The starting design is a nanobody that sits against a SixA phosphatase family protein, reaching across a strand, a helix and the loops beside them.

Target: MAEVLHSGKARARQTAEIFSRRLGAPVRKVDGLAPNDDPRIWASRAEALAADVMLVGHLPHLSRLASLLLVGDPQREVVKFRYSGVARLERGEAGWRLAWYVTPDIAP

Starting nanobody: QVQLVESGGGLVQAGGSLRLSCAASGFTVENYYMAWYRQAPGKEREWVAAINSINGSTKYADSVKGRFTISRDNAKNTVYLQMNSLKPEDTAVYYCYVLLETSYWGQGTQVTVSA

Folding the sequences together gives this model.
Amino acid sequence: MAEVLHSGKARARQTAEIFSRRLGAPVRKVDGLAPNDDPRIWASRAEALAADVMLVGHLPHLSRLASLLLVGDPQREVVKFRYSGVARLERGEAGWRLAWYVTPDIAP
Amino acid sequence: QVQLVESGGGLVQAGGSLRLSCAASGFTVENYYMAWYRQAPGKEREWVAAINSINGSTKYADSVKGRFTISRDNAKNTVYLQMNSLKPEDTAVYYCYVLLETSYWGQGTQVTVSA
Repeated sequence: MAEVLHSGKARARQTAEIFSRRLGAPVRKVDGLAPNDDPRIWASRAEALAADVMLVGHLPHLSRLASLLLVGDPQREVVKFRYSGVARLERGEAGWRLAWYVTPDIAP
Repeated sequence: QVQLVESGGGLVQAGGSLRLSCAASGFTVENYYMAWYRQAPGKEREWVAAINSINGSTKYADSVKGRFTISRDNAKNTVYLQMNSLKPEDTAVYYCYVLLETSYWGQGTQVTVSA
């Protein structure tokens, strides 16, 4: 994991800092991860990144982003996020795939 | 103030080589993802190569793998794209890119590869 990127909102920043310590990865704020930001922003950026990153954001944006990457339609829910779940998506030859999904034991 | 200034483009015959430079200011290239994109006339801008932050890992589009090398010189705050075995289909405007809090782009440098 090369970096942990977050929205800058207090809950997302706190979560990102916890994962940064556990993964040994630097943490920073980026735009485009707010609850109602356009998921196409991060869908485009994900194609350009050379390494694994963790995005710490909010619903509905994260659900829409996952749907856009996995099936090309941000309105077609394919990952049902519950609480502060973590989904790993991987870019393969045929497109993006869901590799795994876990729910951390931390709840608001 | 963030700036990215590309240079090194030009006209070259197929099979030739060019080295593009991207001089950065307003941030330290070592600390961020940096990439090269290109845009041929009438086509969408496409990703070409990227270099990861601190560890320096690199990644390439399939169309350039084995021919292009992205690198950086942290002392000069500059990212390079060494382009070898150039083909006419590599003809494009090449853009330097960084993701800070948002996306920043250079103005681009033209590369033209003649048959």

Every structure and outcome here is a prediction, with no measured affinity behind it. Numbering runs sequentially along each chain and follows no antibody scheme.

In the binder's CDR3, Leu99 and Leu100 hydrogen-bond through their backbones to target Arg28, while Glu101 and Thr102 bond to target Asp31. From CDR1, Tyr32 rests on target Arg28, and Tyr33 on target Glu3, Leu49 and Val53. Framework Trp47 and CDR2 residues Lys59 and Asn52 cover target Ala48, Ala50 and Ala51, respectively. Each mutant is built on the running best, initially this design, and all substitutions are in the binder.

L99Q replaces the leucine lying against target Trp42 and Arg45. The predicted loss is large, and no reliable pose emerges. A polar amide probably suits the tryptophan surface less well than a hydrocarbon does.

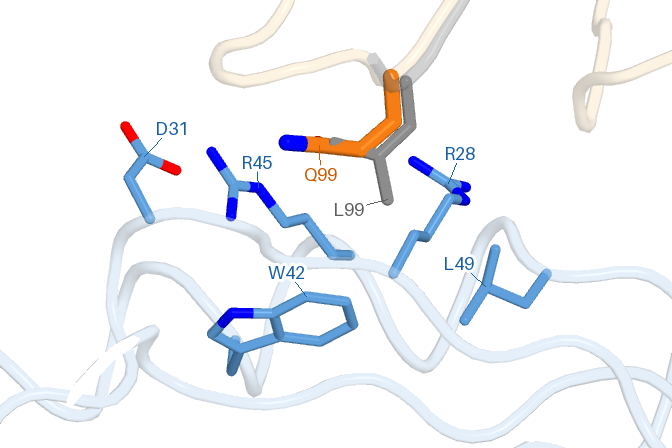
L99Q overlaid on the earlier pose, with the old side chain gray, the new one orange, and target residues including Trp42 and Arg45 blue. Each close-up shows one of several predicted models, with close polar atoms joined by dashes; the text counts only contacts that most of the models share.

L99G and T102S remove that leucine side chain and trim the threonine bonded to target Asp31. The modelled interaction gets much weaker, with no dependable placement. Lost packing and a looser CDR3 are plausible causes, though the two substitutions cannot be separated.

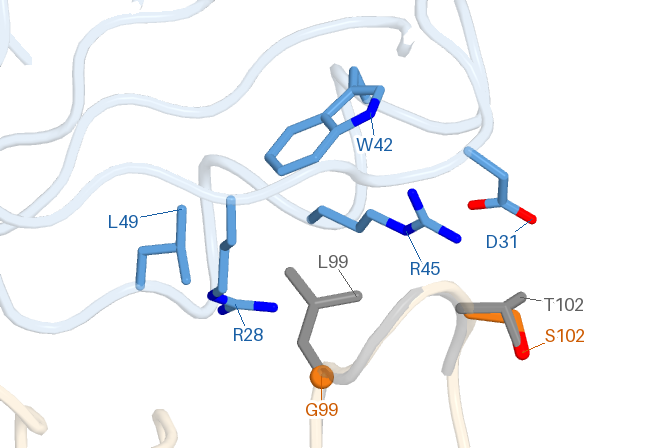
L99G and T102S on the earlier pose, near target Asp31, Trp42 and Arg45.

S103W enlarges a CDR3 serine that only grazes target Arg45. A large predicted loss follows. The pose is uncertain, but there may be too little room for an indole.

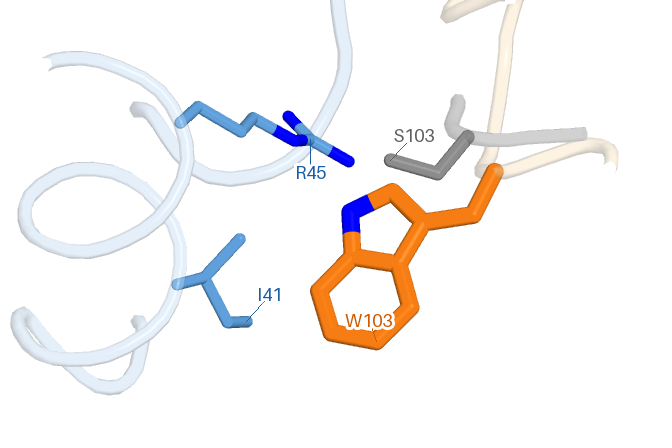
S103W on the earlier pose, beside target Ile41 and Arg45.

Y33I changes the tyrosine on target Glu3, Leu49 and Val53, while S53D changes a CDR2 serine that brushes the same Glu3. Together they weaken the modelled interaction and leave the pose unresolved. Lost ring packing or repulsion between carboxylates could be responsible.

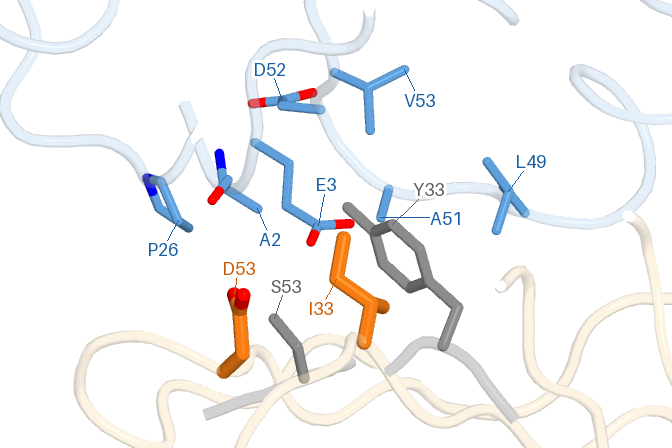
Y33I and S53D with target Glu3, Leu49 and Val53.

Y33N shrinks the same tyrosine, and L99I reshapes the leucine on target Trp42 and Arg45. Predicted binding is essentially unchanged. Ile99 keeps the leucine's contacts and Asn33 only skims the surface, while binder Trp47 and Tyr97 pick up target Glu47 and Ala48, respectively. Isoleucine seems an adequate substitute, and the new packing may offset the missing ring. Neither substitution is kept.

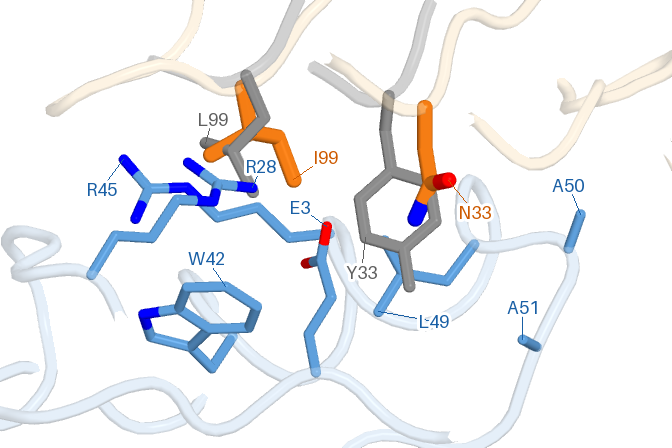
Y33N and L99I among target Glu3, Trp42, Arg45 and Leu49.

K59D reverses the charge of the lysine resting on target Ala50. The result is a large predicted loss, without a trustworthy pose. Aspartate may be too short to replace the lysine's packing, and its charge may also matter.

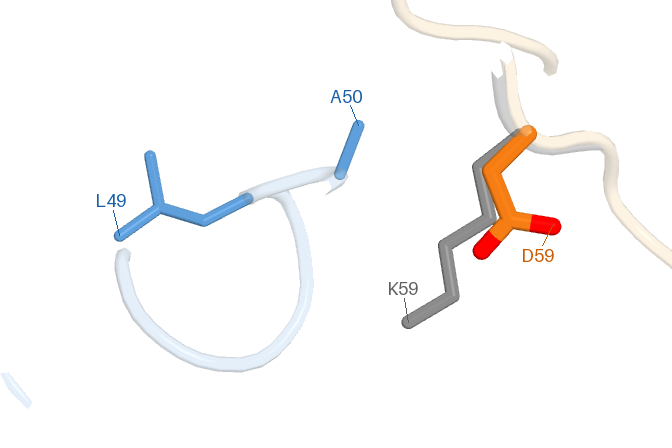
K59D on the earlier pose, by target Leu49 and Ala50.

A50T alters the binder's own Ala50, a CDR2 residue in faint contact with target Ala48 and Ala50. The modelled interaction gets stronger, and this mutant becomes the running best. Thr50 hydrogen-bonds to the backbone of target Ala48 and settles against target Ala50. Its hydroxyl likely helps by engaging the main chain where the target's side chains offer no polar partner.

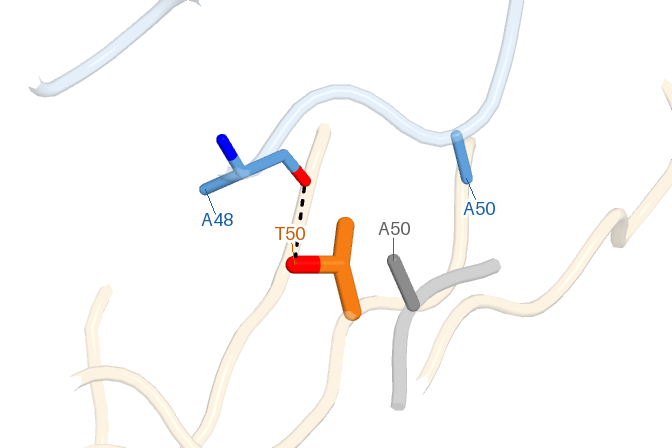
A50T facing target Ala48 and Ala50.

I54D puts an acid in place of a CDR2 isoleucine that now leans on target Ala2. Predicted binding falls sharply, and no convincing pose remains. A carboxylate is presumably costly to bury at this nonpolar contact.

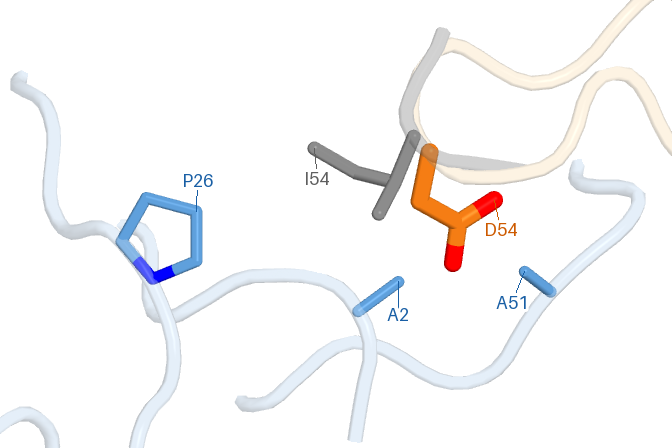
I54D on the earlier pose, near target Ala2, Pro26 and Ala51.

N52A shortens the asparagine on target Ala50 and Ala51, and S103D replaces the serine now hydrogen-bonded to target Arg45. The pair brings a predicted gain, and both are carried forward. Ala52 makes little contact, Asp103 forms a salt bridge with target Arg45, and binder Glu101 gains packing on target Lys29 and Val30 and a salt bridge to that lysine. Charge pairing is a likely explanation, although neither substitution is tested alone.

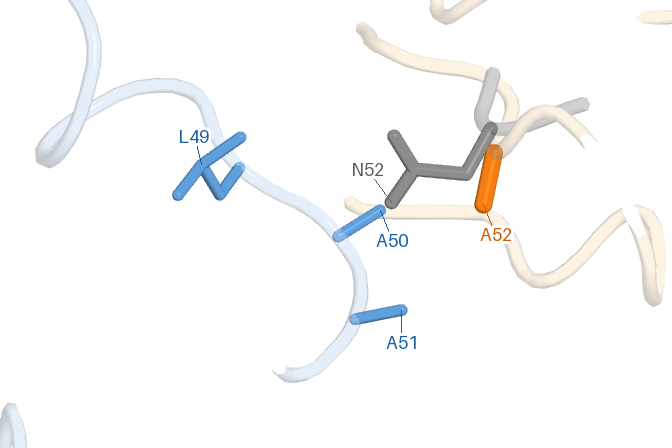
N52A beside target Leu49, Ala50 and Ala51.

A52Y enlarges the alanine skimming target Ala50 and Ala51, while L99D replaces the leucine on target Trp42 and Arg45. The modelled interaction is far weaker and its geometry uncertain. Crowding by tyrosine, a charge against the target's tryptophan, or both could account for it.

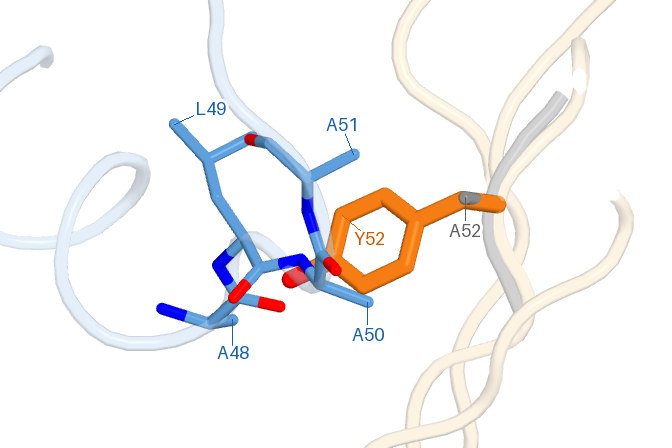
A52Y on the earlier pose, along target Ala48 to Ala51.

T50V removes the hydroxyl bonded to target Ala48, and L99F puts a ring where leucine meets target Trp42 and Arg45. This gives a large predicted loss. Val50 still packs but loses the hydrogen bond. Phe99 spreads over target Arg28, Val30, Trp42 and Arg45 yet gives up its backbone bond to Arg28, and binder Glu101 leaves target Lys29 and Val30. Extra packing apparently cannot repay the lost polar contacts, though each substitution's share is unknown.

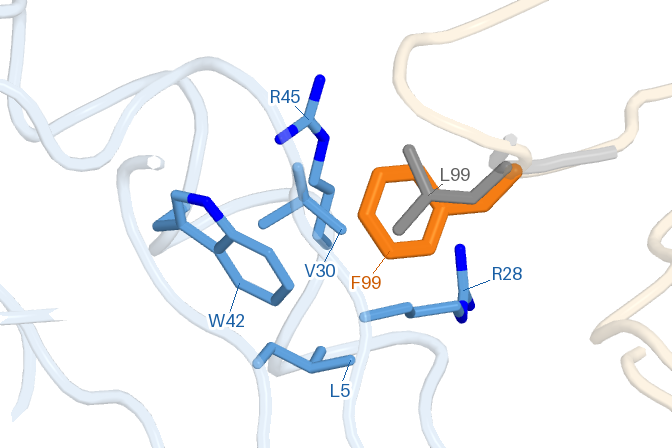
L99F among target Arg28, Val30, Trp42 and Arg45.

N31D changes a CDR1 asparagine grazing target Glu3, and T102K replaces the threonine bonded to target Asp31. The modelled interaction gets weaker. Binder Asp31 has no lasting contact, Lys102 only brushes target Asp31 and Arg45, and binder Glu101 again loses target Lys29 and Val30. A flexible lysine may be a poor replacement for a short, well-placed hydroxyl, but N31D could also contribute.

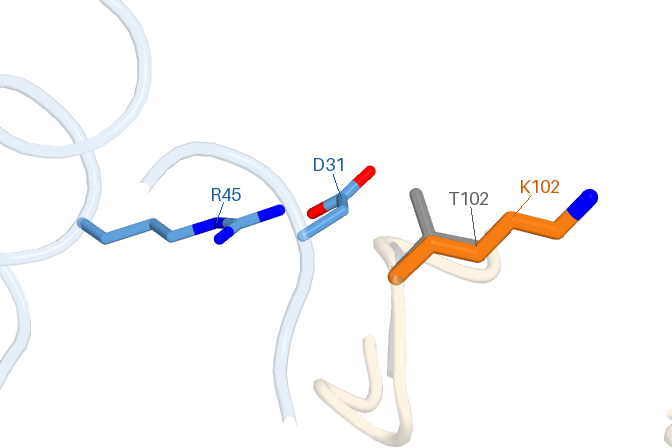
T102K near target Asp31 and Arg45.

S57T adds a methyl to a CDR2 serine at the fringe of target Ala50. Predicted binding holds level, and the running best stands. Thr57 remains peripheral. Binder Glu101 loses target Lys29 and Val30 here too, suggesting that those contacts add little.

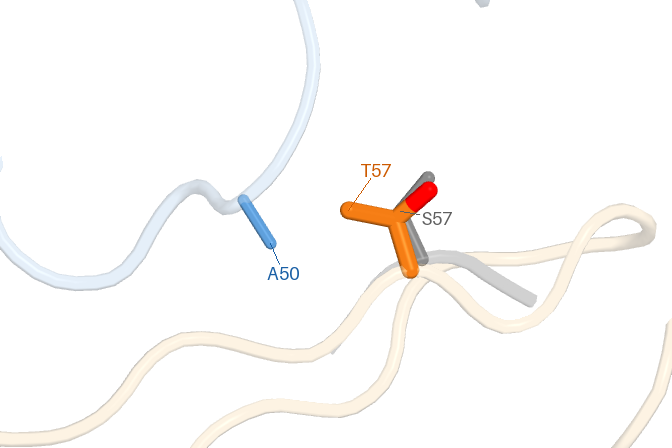
S57T next to target Ala50.

Y32R exchanges the tyrosine lying on target Arg28 for arginine. The predicted loss is large. Binder Ile54 gains contact with target Ala2 and binder Glu101 parts from target Lys29 and Val30, but the likelier cause is local: two positive charges now sit together where a ring once packed.

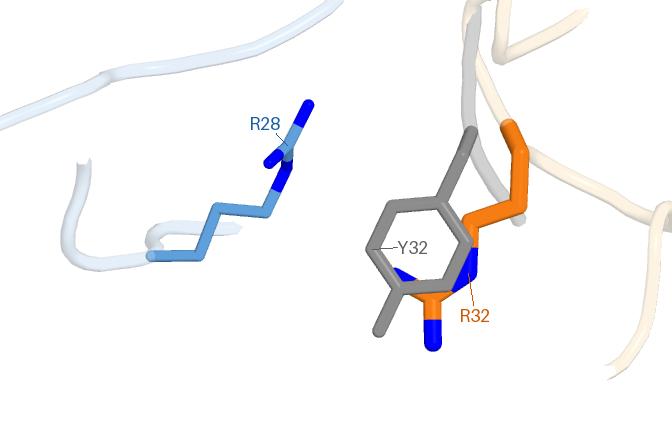
Y32R with target Arg28.

Y97W enlarges a CDR3 tyrosine that scarcely reaches target Arg45. A weaker modelled interaction results. Binder Trp97 and Thr50 now pack against target Ala48, and binder Tyr33 and Trp47 against target Glu3 and Glu47, respectively, while binder Glu101 loses target Lys29 and Val30. These contacts do not readily explain the loss.

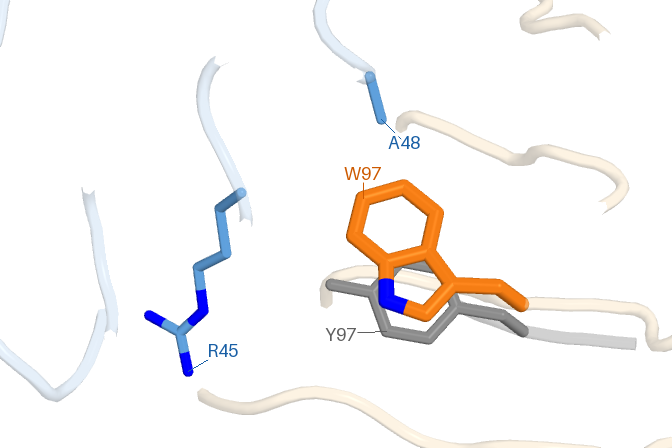
Y97W with target Arg45 and Ala48.

Y33E replaces the tyrosine now resting on target Leu49 and Val53. It yields a predicted gain and joins the running best. Glu33 lies along target Leu49 and Ala50 and hydrogen-bonds to the backbone of target Ala50 and Ala51, while binder Leu99 adds contact with target Val30. Glutamate probably combines the reach and the acceptor atoms this loop needs, whereas asparagine is shorter and isoleucine nonpolar.

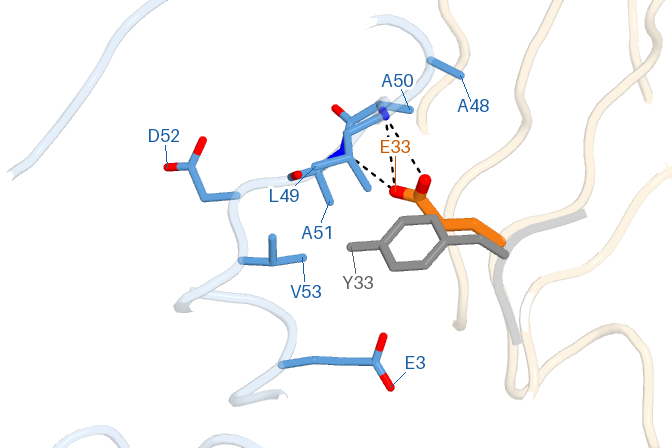
Y33E beside target Leu49, Ala50, Ala51 and Val53.

E101N neutralizes the glutamate that pairs with target Lys29 and bonds, backbone to backbone, with target Asp31. There is no appreciable predicted change, and glutamate stays. Asn101 retains only the backbone bond, further evidence that this salt bridge is dispensable.

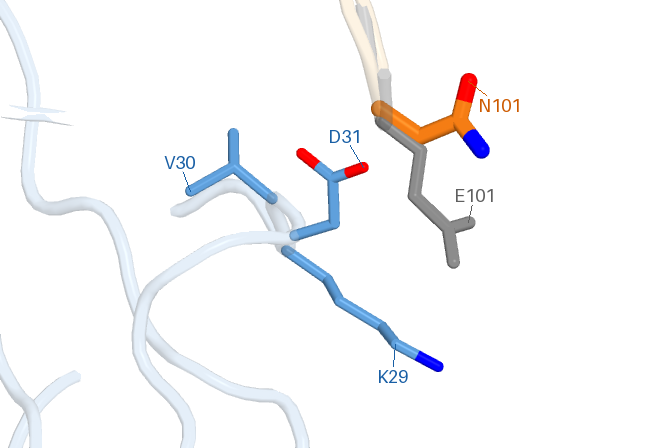
E101N along target Lys29, Val30 and Asp31.

Y97K changes the tyrosine at the edge of target Arg45, and L99Y the leucine against target Val30, Trp42 and Arg45. The modelled interaction becomes much weaker, with no credible pose. Lysine may repel the arginine, or tyrosine may be too bulky for the leucine's site.

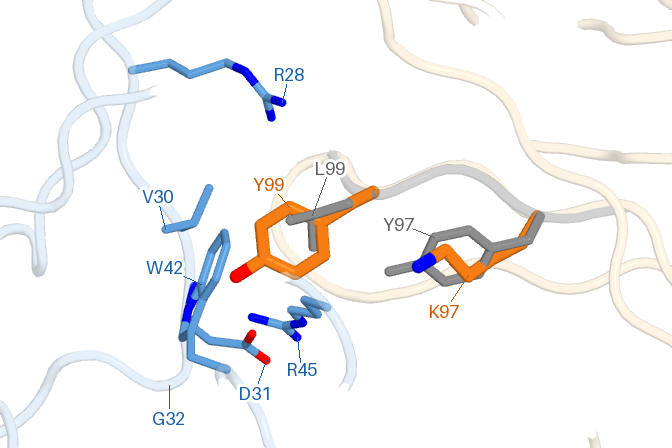
Y97K and L99Y on the earlier pose, near target Val30, Trp42 and Arg45.

T50S takes the methyl from the threonine that bonds to target Ala48 and touches target Ala50. Predicted binding stays about the same, so threonine is retained. Ser50 keeps the hydrogen bond without the packing, and binder Glu33 loses its bond to target Ala51. The hydroxyl appears to matter more than the methyl.

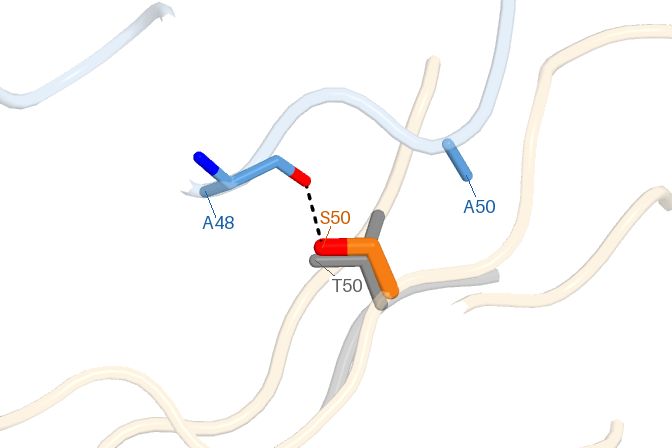
T50S facing target Ala48 and Ala50.

The best design overall carries Y33E, A50T, N52A and S103D. It shows a large predicted gain over the start, and its interface is modelled with confidence.

Final nanobody: QVQLVESGGGLVQAGGSLRLSCAASGFTVENYEMAWYRQAPGKEREWVATIASINGSTKYADSVKGRFTISRDNAKNTVYLQMNSLKPEDTAVYYCYVLLETDYWGQGTQVTVSA

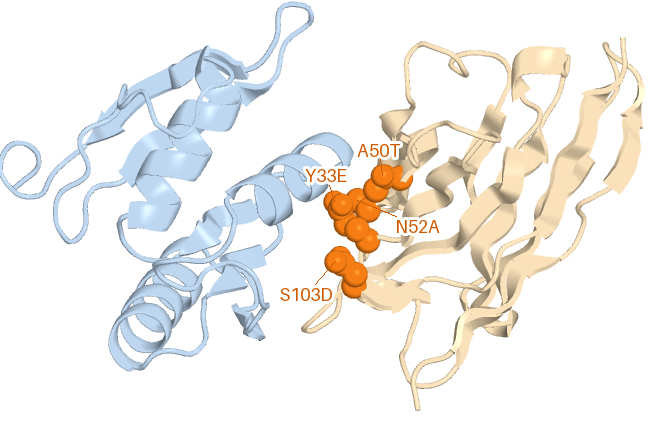
The final complex, with the target pale blue, the binder pale orange and the changed side chains as orange spheres.

Against this target, the predictions favor a branched aliphatic residue at binder position 99, leucine or probably isoleucine, lying on target Trp42 and Arg45 while the CDR3 backbone bonds to target Arg28 and Asp31. They also favor side chains that hydrogen-bond to the target backbone between Ala48 and Ala51: a small hydroxyl at binder position 50 and glutamate at 33. Binder Tyr32, Ile54 and Lys59 are worth keeping, even though that lysine ends up near target Arg91 as it bonds to the backbone of target Leu49. Paired substitutions give less direct support for threonine at 102 facing target Asp31, and for aspartate at 103 facing target Arg45 alongside alanine at 52. The salt bridge to target Lys29 appears optional.

The predictions disfavor a positive charge beside target Arg28, aspartate at binder position 54 or 59, tryptophan at 97 or 103, and a polar residue at 99. Glycine and aromatic rings at 99 also look unpromising, although they appear only in double mutants.